Student: The target is the CRISPR-associated endoribonuclease Cas2 from Actinomycetes: MALTVIVAYDISEDNRRARLAAVLQAYGDRIQKSVFVLSADQPLIDDLHRRARDIIDLDRDSVYFFRQCAPCWESVGVVGQATVAEPQRYWAVF

The starting antibody Fv is: VH: QITLKESGPTLVKPTQTLTLTCTFSGFSLSTSDVALSWIRQPPGKALEWLASIYSDDFKLYNPSLKSRLTVTKDTSKNQVVLTMTNMDPVDTATYYCARTKSGVFYYWGQGTLVTVSS VL: DIQMTQSPSSLSTSVGDRVTITCRASQDIDDDLAWYQQKPGKAPKLLIYDADTLQSGVASRFSGSGSGTDFTFTISSLQPEDVATYFCQQAFQDPWTFGQGTKLEIK

Predicted starting complex, target first:
């Protein structure tokens, strides 16, 4: 069962940040500079945790994964020019 | 002091493979938090990003061209090489290399025009 | 892919005039926008990054503003050496994409 997952990160070096963004971009959309919205089941979330751990500097960087229940996400509020589209699901191949 | 220069053939026949070299000075890819990127511009048209390579050999490719592109580096020579297969007349463009940080192209080479024709 | 739409496509004004060029992104790109100047036969030169930050060595008559989807590039007082084509570029996500350009000429 896939849920909406918000991934937010704080990564200072360009190469590490670009690597993580490329991974996340395969499974979702960037909605702000360091924030992605994904549709992910638990196996994908576990894989993304592992890949993030391999990419970032554990002493200097951080990545947060916020799992959203379906009805909670359906009620998301947006203020300003930002828009939020439902993430495309990538669950077929690993 | 930062300079980049593209070199390679100026004329290529359709279906052939293009190999371009970017030689740079004034910085080291191995010790800088930057990427080296390839961008092209068909005559009179918009710029199109092709590929980027980082010091740790991480690479990004424009998805529309990914099957045709390879980027490599030789940090000891301060060189990055772009290979593009199956050239077509629509690939005629000026090809630039640029030093890149956070998706922004801060320093550009002078460019080299590559013409693809029979 | 994020499309960047510039307007106008060309502009002819007088020395000393204020010049305004706009750029619109097909989605929210925060402030991850750059402006480049390209003179005929030359490589682009970075003028502005992060929508409003002037690159080192760039004249103060150049400025940028905006966030989200709508961005503006301004030359406060046009100089003869400013004749060029100007491009916007989004740096929000790959593939990095450019506007088609605005050709600026002097009457």
């Amino acid at each position: 069962m896939a849920l909406t997952v918000i991934v937010a990160y704080d990564i200072s070096e360009d190469n590490r940040r670009a690597r993580l963004a490329a991974v996340l971009q395969a499974y979702g959309d960037r909605i702000q500079k360091s924030v992605f919205v994904l549709s992910a089941d638990q196996p994908l979330i576990d894989d993304l945790h592992r890949r993030a751990r391999d990419i970032i500097d554990l002493d200097r960087d951080s990545v947060y994964f916020f799992r959203q229940c379906a009805p909670c996400w359906e009620s998301v509020g947006v203020v300003g020019q930002a828009t939020v589209a439902e993430p495309q699901r990538y669950w077929a191949v690993f | 002091q930062i300079t980049l220069k593209e070199s390679g053939p100026t004329l290529v026949k359709p279906t052939q493979t293009l190999t371009l070299t970017c030689t740079f000075s004034g910085f080291s890819l191995s010790t800088s938090d930057v990427a080296l990127s390839w961008i092209r511009q068909p005559p009179g048209k918009a710029l199109e990003w092709l590929a980027s390579i980082y010091s740790d050999d991480f690479k990004l490719y424009n998805p529309s061209l990914k099957s045709r592109l390879t980027v490599t580096k030789d940090t000891s020579k301060n060189q990055v090489v772009l290979t593009m297969t199956n050239m077509d007349p629509v690939d005629t463009a000026t090809y630039y290399c640029a030093r890149t940080k956070s998706g922004v192209f801060y320093y550009w080479g002078q460019g080299t025009l590559v013409t693809v024709s029979s | 892919d994020i499309q960047m739409t510039q307007s106008p496509s060309s502009l002819s004004t007088s020395v000393g005039d204020r010049v305004t060029i706009t750029c619109r992104a097909s989605q929210d790109i925060d402030d991850d926008l750059a402006w480049y100047q390209q003179k005929p036969g030359k490589a682009p030169k970075l003028l502005i990054y992060d929508a409003d930050t002037l690159q080192s060595g760039v004249a103060s008559r150049f400025s940028g503003s905006g966030s989200g989807t709508d961005f503006t590039f301004t030359i406060s007082s046009l100089q003869p050496e400013d004749v060029a084509t100007y491009f916007c570029q989004q740096a929000f996500q790959d593939p990095w994409t450019f506007g088609q350009g605005t050709k600026l000429e002097i009457k």

Tutor: All structures and changes in binding discussed here are computed predictions, not laboratory measurements.

Student: Numbering sequentially along each chain, with H: for heavy, L: for light and no prefix for the target, how do H:D56G, H:L60K and L:D32E fare together?

Tutor: This candidate is computed to be unfavorable. In the parent, our best design so far, H:D56 forms a salt bridge with R19, H:L60 grazes A22, and L:D32 pairs with K33. The candidate has no reliable pose, so its contacts are unknown, and no single mutation can be blamed.

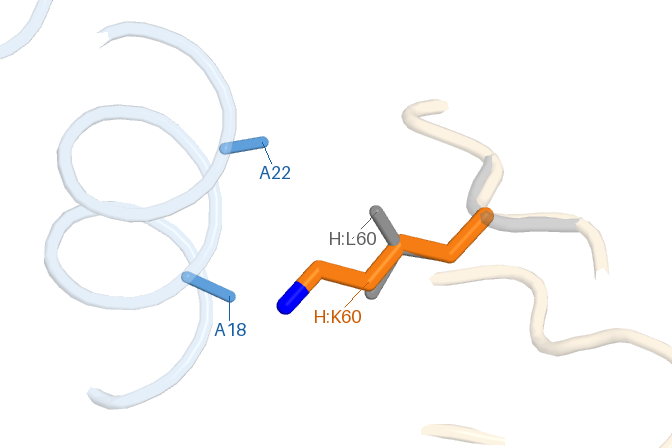
H:L60K is overlaid on the parent's pose near A18 and A22, with the old side chain gray, the new one orange and target residues blue. In every panel, a dashed line is a polar contact in that particular model; the text goes by what most predictions agree on, which may be fewer bonds.

Student: What about H:D56Y alone?

Tutor: It is computed to be unfavorable too. Tyrosine replaces the CDR-H2 carboxylate facing the helical residue R19 with a bulky, neutral ring. No dependable pose emerges, so lost charge and poor fit both remain possible causes.

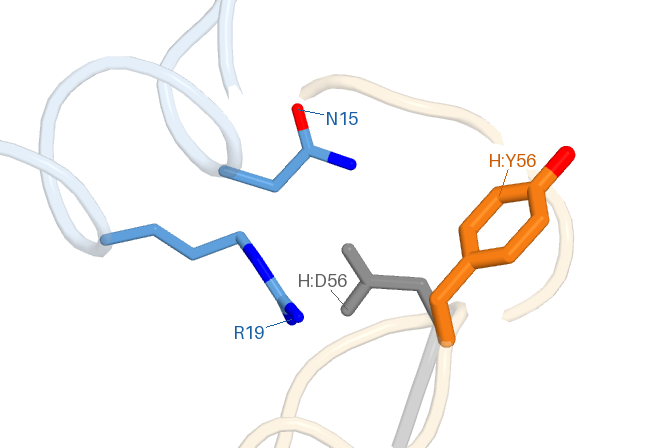
H:D56Y is overlaid on the parent's pose beside N15 and R19.

Student: And H:F58S?

Tutor: Serine there is computed to be unfavorable. The parent's CDR-H2 phenylalanine rests against A18 and R19. The candidate's placement is uncertain, but a small polar side chain probably cannot cover that helix surface as the ring does.

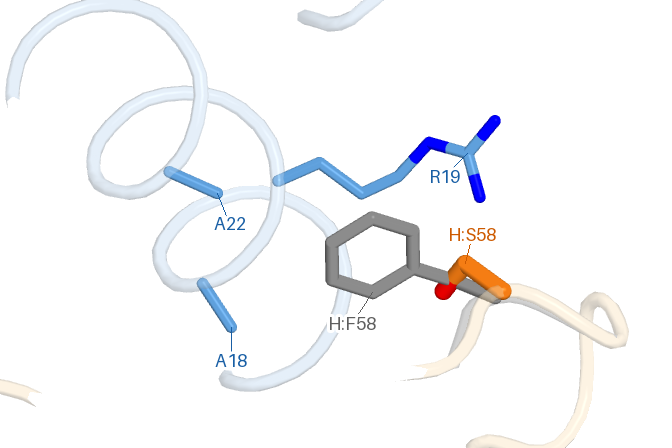
H:F58S is placed on the parent's pose with A18, R19 and A22.

Student: What happens with H:Y54Q, H:T100A and L:D31W?

Tutor: The combination is computed to be unfavorable, so the starting design remains the parent. There, H:Y54 lies against D14, N15 and A18, H:T100 brushes D14, and L:D31 makes a salt bridge to K33. Losing aromatic packing or a charge pair could matter, but the mutations come together and yield no trustworthy pose.

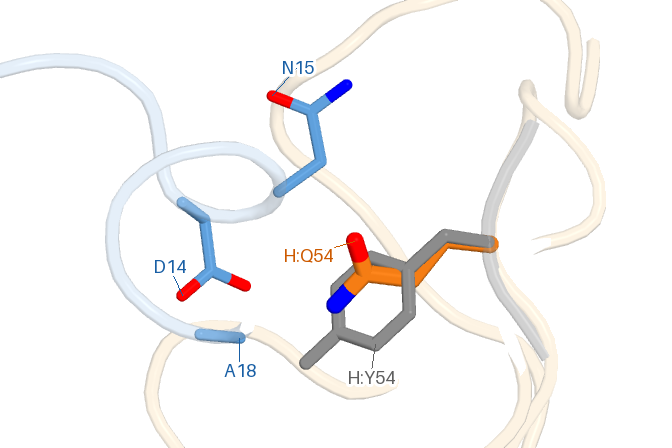
H:Y54Q is overlaid on the parent's pose near D14, N15 and A18.

Student: How does L:D30E do?

Tutor: This mutation is computed to be favorable, and the candidate becomes the parent. Aspartate at this CDR-L1 position hardly reaches K33. Glutamate, one methylene longer, nestles against Q32 and K33 and hydrogen bonds to the K33 backbone. Since the charge is unchanged, reach is the likely advantage. Contacts also appear elsewhere and may contribute: L:D28 meets Q81 and hydrogen bonds to the A82 backbone, while framework residue L:T69 hydrogen bonds to Q81.

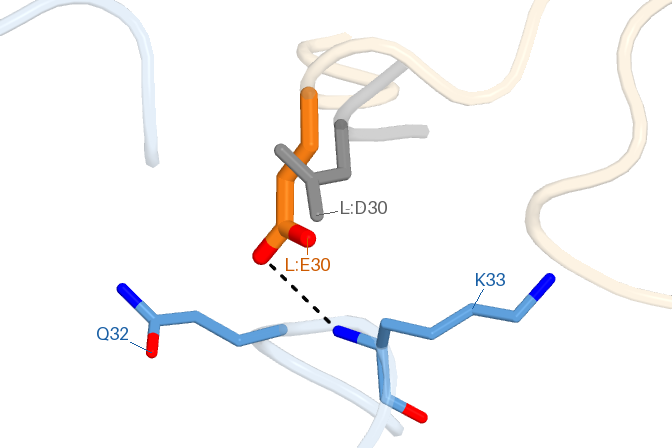
L:D30E is shown with Q32 and K33.

Student: What do H:D56I, H:D57Y and L:F92V do to that parent?

Tutor: They are computed to be strongly unfavorable. In the parent, H:D56 pairs with R19, while H:D57 has no consistent target contact. L:F92, in CDR-L3, spreads over R30, Q32 and K33, and its backbone hydrogen bonds to R30. Valine could keep such a bond but offers much less surface. That is only one possible cause, as the candidate cannot be placed reliably.

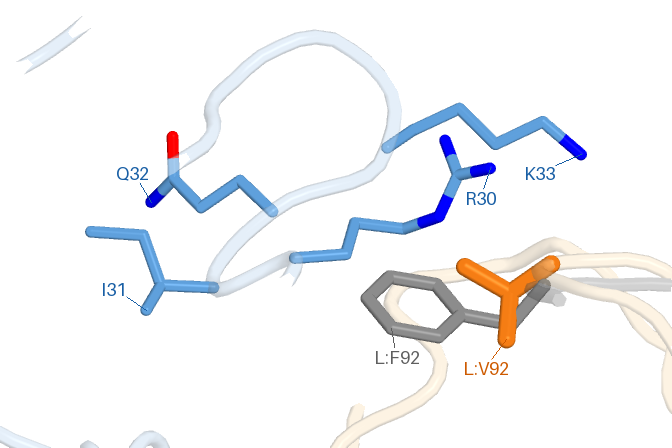
L:F92V is overlaid on the parent's pose beside R30, I31, Q32 and K33.

Student: What does H:K101H give?

Tutor: Histidine is computed to be favorable and is carried forward. Both old and new side chains at this CDR-H3 position sit against D14, so the contacts do not explain the gain. A compact ring may fit better than a flexible lysine, but that is conjecture.

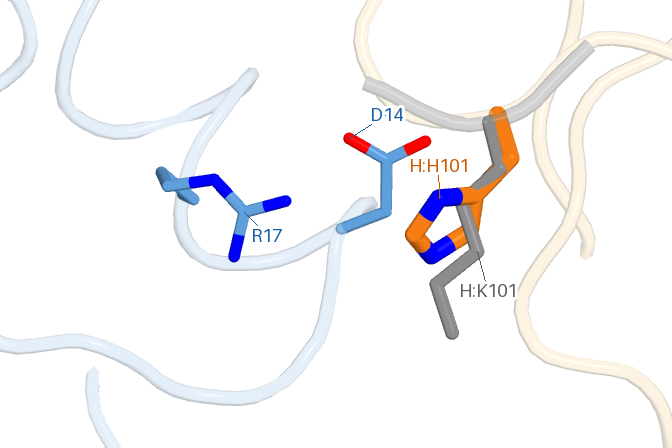
H:K101H is shown near D14 and R17.

Student: How about H:D56T?

Tutor: On this parent, it is computed to be strongly unfavorable. The aspartate leans on N15 and forms its salt bridge with R19. Threonine is neutral and cannot supply that bridge, and no reliable pose results. This particular parent may depend on the charge pair.

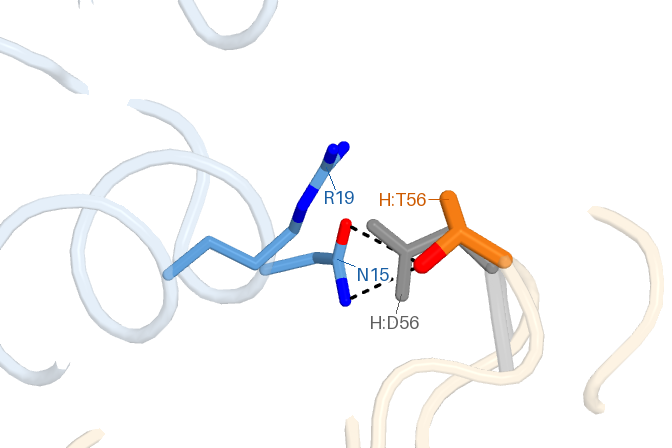
H:D56T is shown with N15 and R19.

Student: And L:D94P?

Tutor: That is also computed to be strongly unfavorable. The CDR-L3 aspartate hydrogen bonds to Q25, a helical residue. Proline has no polar side chain and restricts the backbone. Either feature could hurt, though the new pose is too uncertain to say.

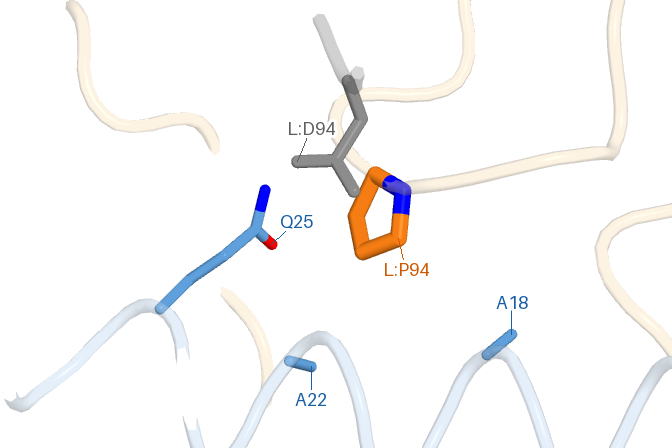
L:D94P is shown near A18, A22 and Q25.

Student: What if H:D56T, H:S102D and L:D94P come together?

Tutor: The candidate is computed to be strongly unfavorable, and the parent stays. Besides changing the partners of R19 and Q25, it replaces a CDR-H3 serine that hydrogen bonds to R17 and, through its backbone, to D14. The new contacts are unresolved. Since the other two mutations each do badly alone on this parent, we learn little about H:S102D.

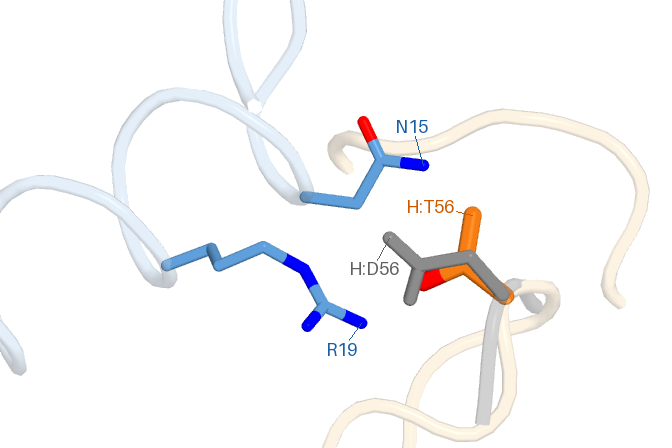
H:D56T is overlaid on the parent's pose near N15 and R19.

Student: What about H:L36I, H:S102D and L:D32S?

Tutor: This set is computed to be favorable, and all three mutations enter the parent. H:D102 keeps the backbone hydrogen bond to D14 and trades serine's hydrogen bond to R17 for salt bridges with R17 and K33, although it brings negative charge close to D14. Meanwhile, L:D32S gives up a salt bridge to K33, leaving only a light touch. Neither H:L36 nor H:I36 contacts the target consistently. Plausibly the heavy chain takes over the pairing with K33 from a position that also reaches R17, but no candidate isolates that effect.

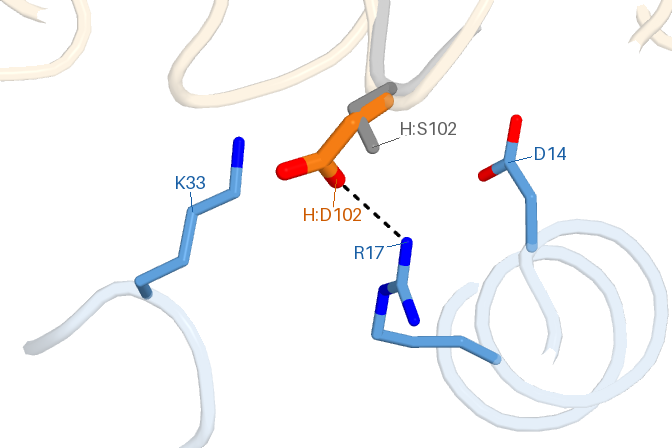
H:S102D is shown with D14, R17 and K33.

Student: How do H:D56Y, H:F58D and H:H101R fare?

Tutor: Together they are computed to be strongly unfavorable. The parent's H:D56 now adds a backbone hydrogen bond to its salt bridge with R19, H:F58 covers A18, R19 and A22, and H:H101 rests on D14. The candidate has no dependable pose. Its result fits the earlier losses with H:D56Y and H:F58S, and leaves the arginine's own effect unknown.

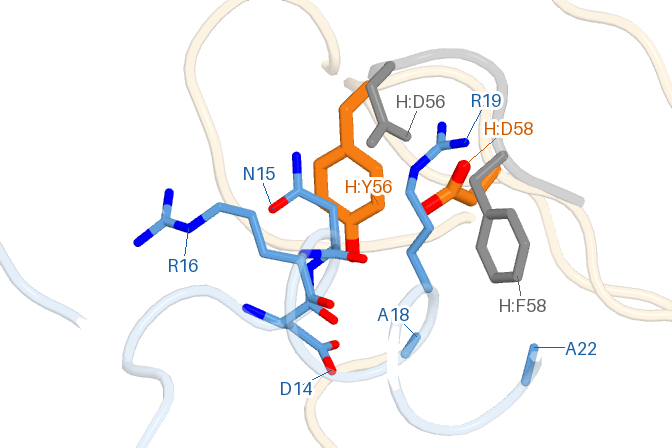
H:F58D and H:D56Y are overlaid on the parent's pose near N15, A18, R19 and A22.

Student: What does L:D94P do on the current parent?

Tutor: Again it is computed to be strongly unfavorable. This time there is a pose to interpret: proline only skims Q25 and R30, and the hydrogen bond to Q25 is gone. The backbone hydrogen bond between H:D56 and R19 also disappears, suggesting that the disturbance spreads beyond the light chain.

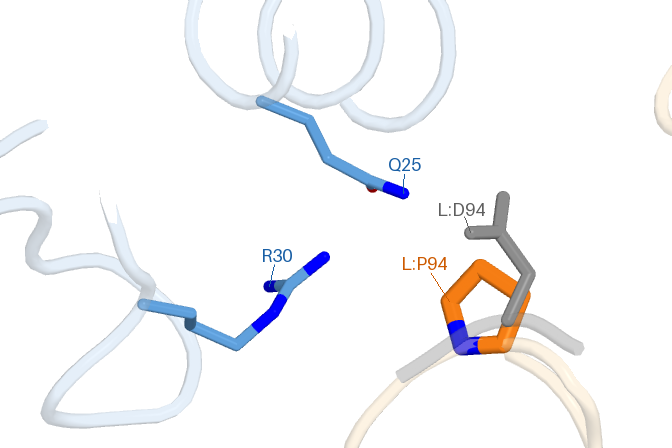
L:D94P is shown beside Q25 and R30.

Student: And H:H101G?

Tutor: Removing that side chain is computed to be strongly unfavorable. Histidine sits against D14, whereas glycine scarcely reaches it. H:D56 loses its backbone hydrogen bond with R19, although H:D33 gains a hydrogen bond to the N15 backbone. Lost packing or a more flexible CDR-H3 could account for the result.

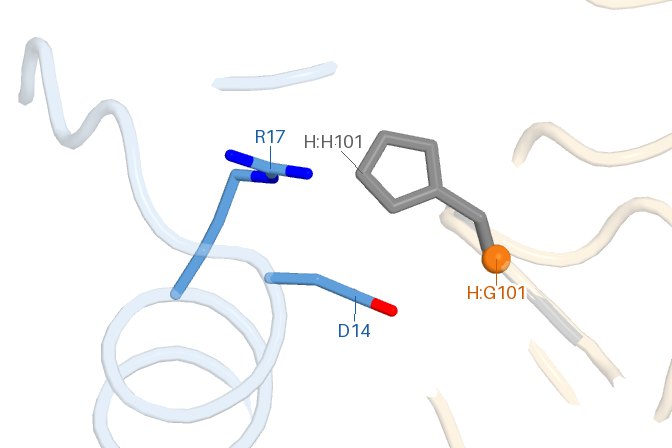
H:H101G is shown near D14 and R17.

Student: How does H:D56T fare on this parent?

Tutor: Here it is computed to be roughly neutral, and the parent is kept. Threonine makes only glancing contact with N15 and R19, losing the aspartate's salt bridge and backbone hydrogen bond. Elsewhere, H:D33 gains a hydrogen bond to the N15 backbone, and H:Y54 gains one to D14. These bonds, or the salt bridges from H:D102, may cushion a mutation that is costly on the earlier parent. A contact's value seems to depend on the rest of the interface.

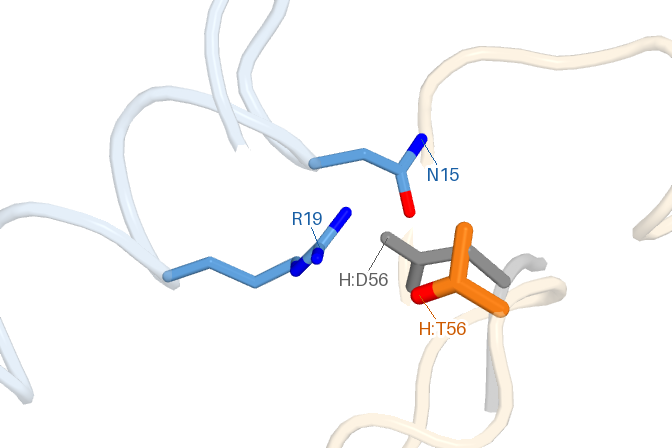
H:D56T is shown beside N15 and R19.

Student: Which design is best overall?

Tutor: The one carrying H:L36I, H:K101H, H:S102D, L:D30E and L:D32S. It is computed to be far more favorable than the start, with moderate confidence in its predicted interface. Its sequence is: VH: QITLKESGPTLVKPTQTLTLTCTFSGFSLSTSDVAISWIRQPPGKALEWLASIYSDDFKLYNPSLKSRLTVTKDTSKNQVVLTMTNMDPVDTATYYCARTHDGVFYYWGQGTLVTVSS VL: DIQMTQSPSSLSTSVGDRVTITCRASQDIEDSLAWYQQKPGKAPKLLIYDADTLQSGVASRFSGSGSGTDFTFTISSLQPEDVATYFCQQAFQDPWTFGQGTKLEIK

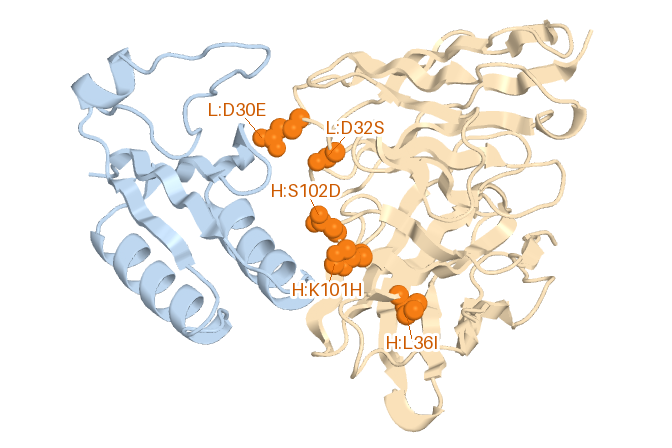
The final complex shows the target in pale blue, the binder in pale orange and the mutated side chains as orange spheres.

Student: So what does this target want from a binder?

Tutor: The predictions favor well-placed acidic side chains alongside aromatic packing. The acids are L:E30, long enough to reach the K33 backbone, L:D94, which hydrogen bonds to Q25, and H:D102, which pairs with R17 and K33, though its support comes only in combination with H:L36I and L:D32S. H:D56 remains the safest partner tried for R19, with threonine tolerated only in the final background.

Among the rings, the predictions favor H:H101 against D14 and H:F58 over A18, R19 and A22. H:Y54, on D14, N15 and A18, and L:F92, on R30, Q32 and K33, also look worth keeping, although neither is mutated alone. The mutations to avoid are those that shrink these rings, especially H:F58S and H:H101G, along with the bulky H:D56Y and the proline of L:D94P opposite Q25.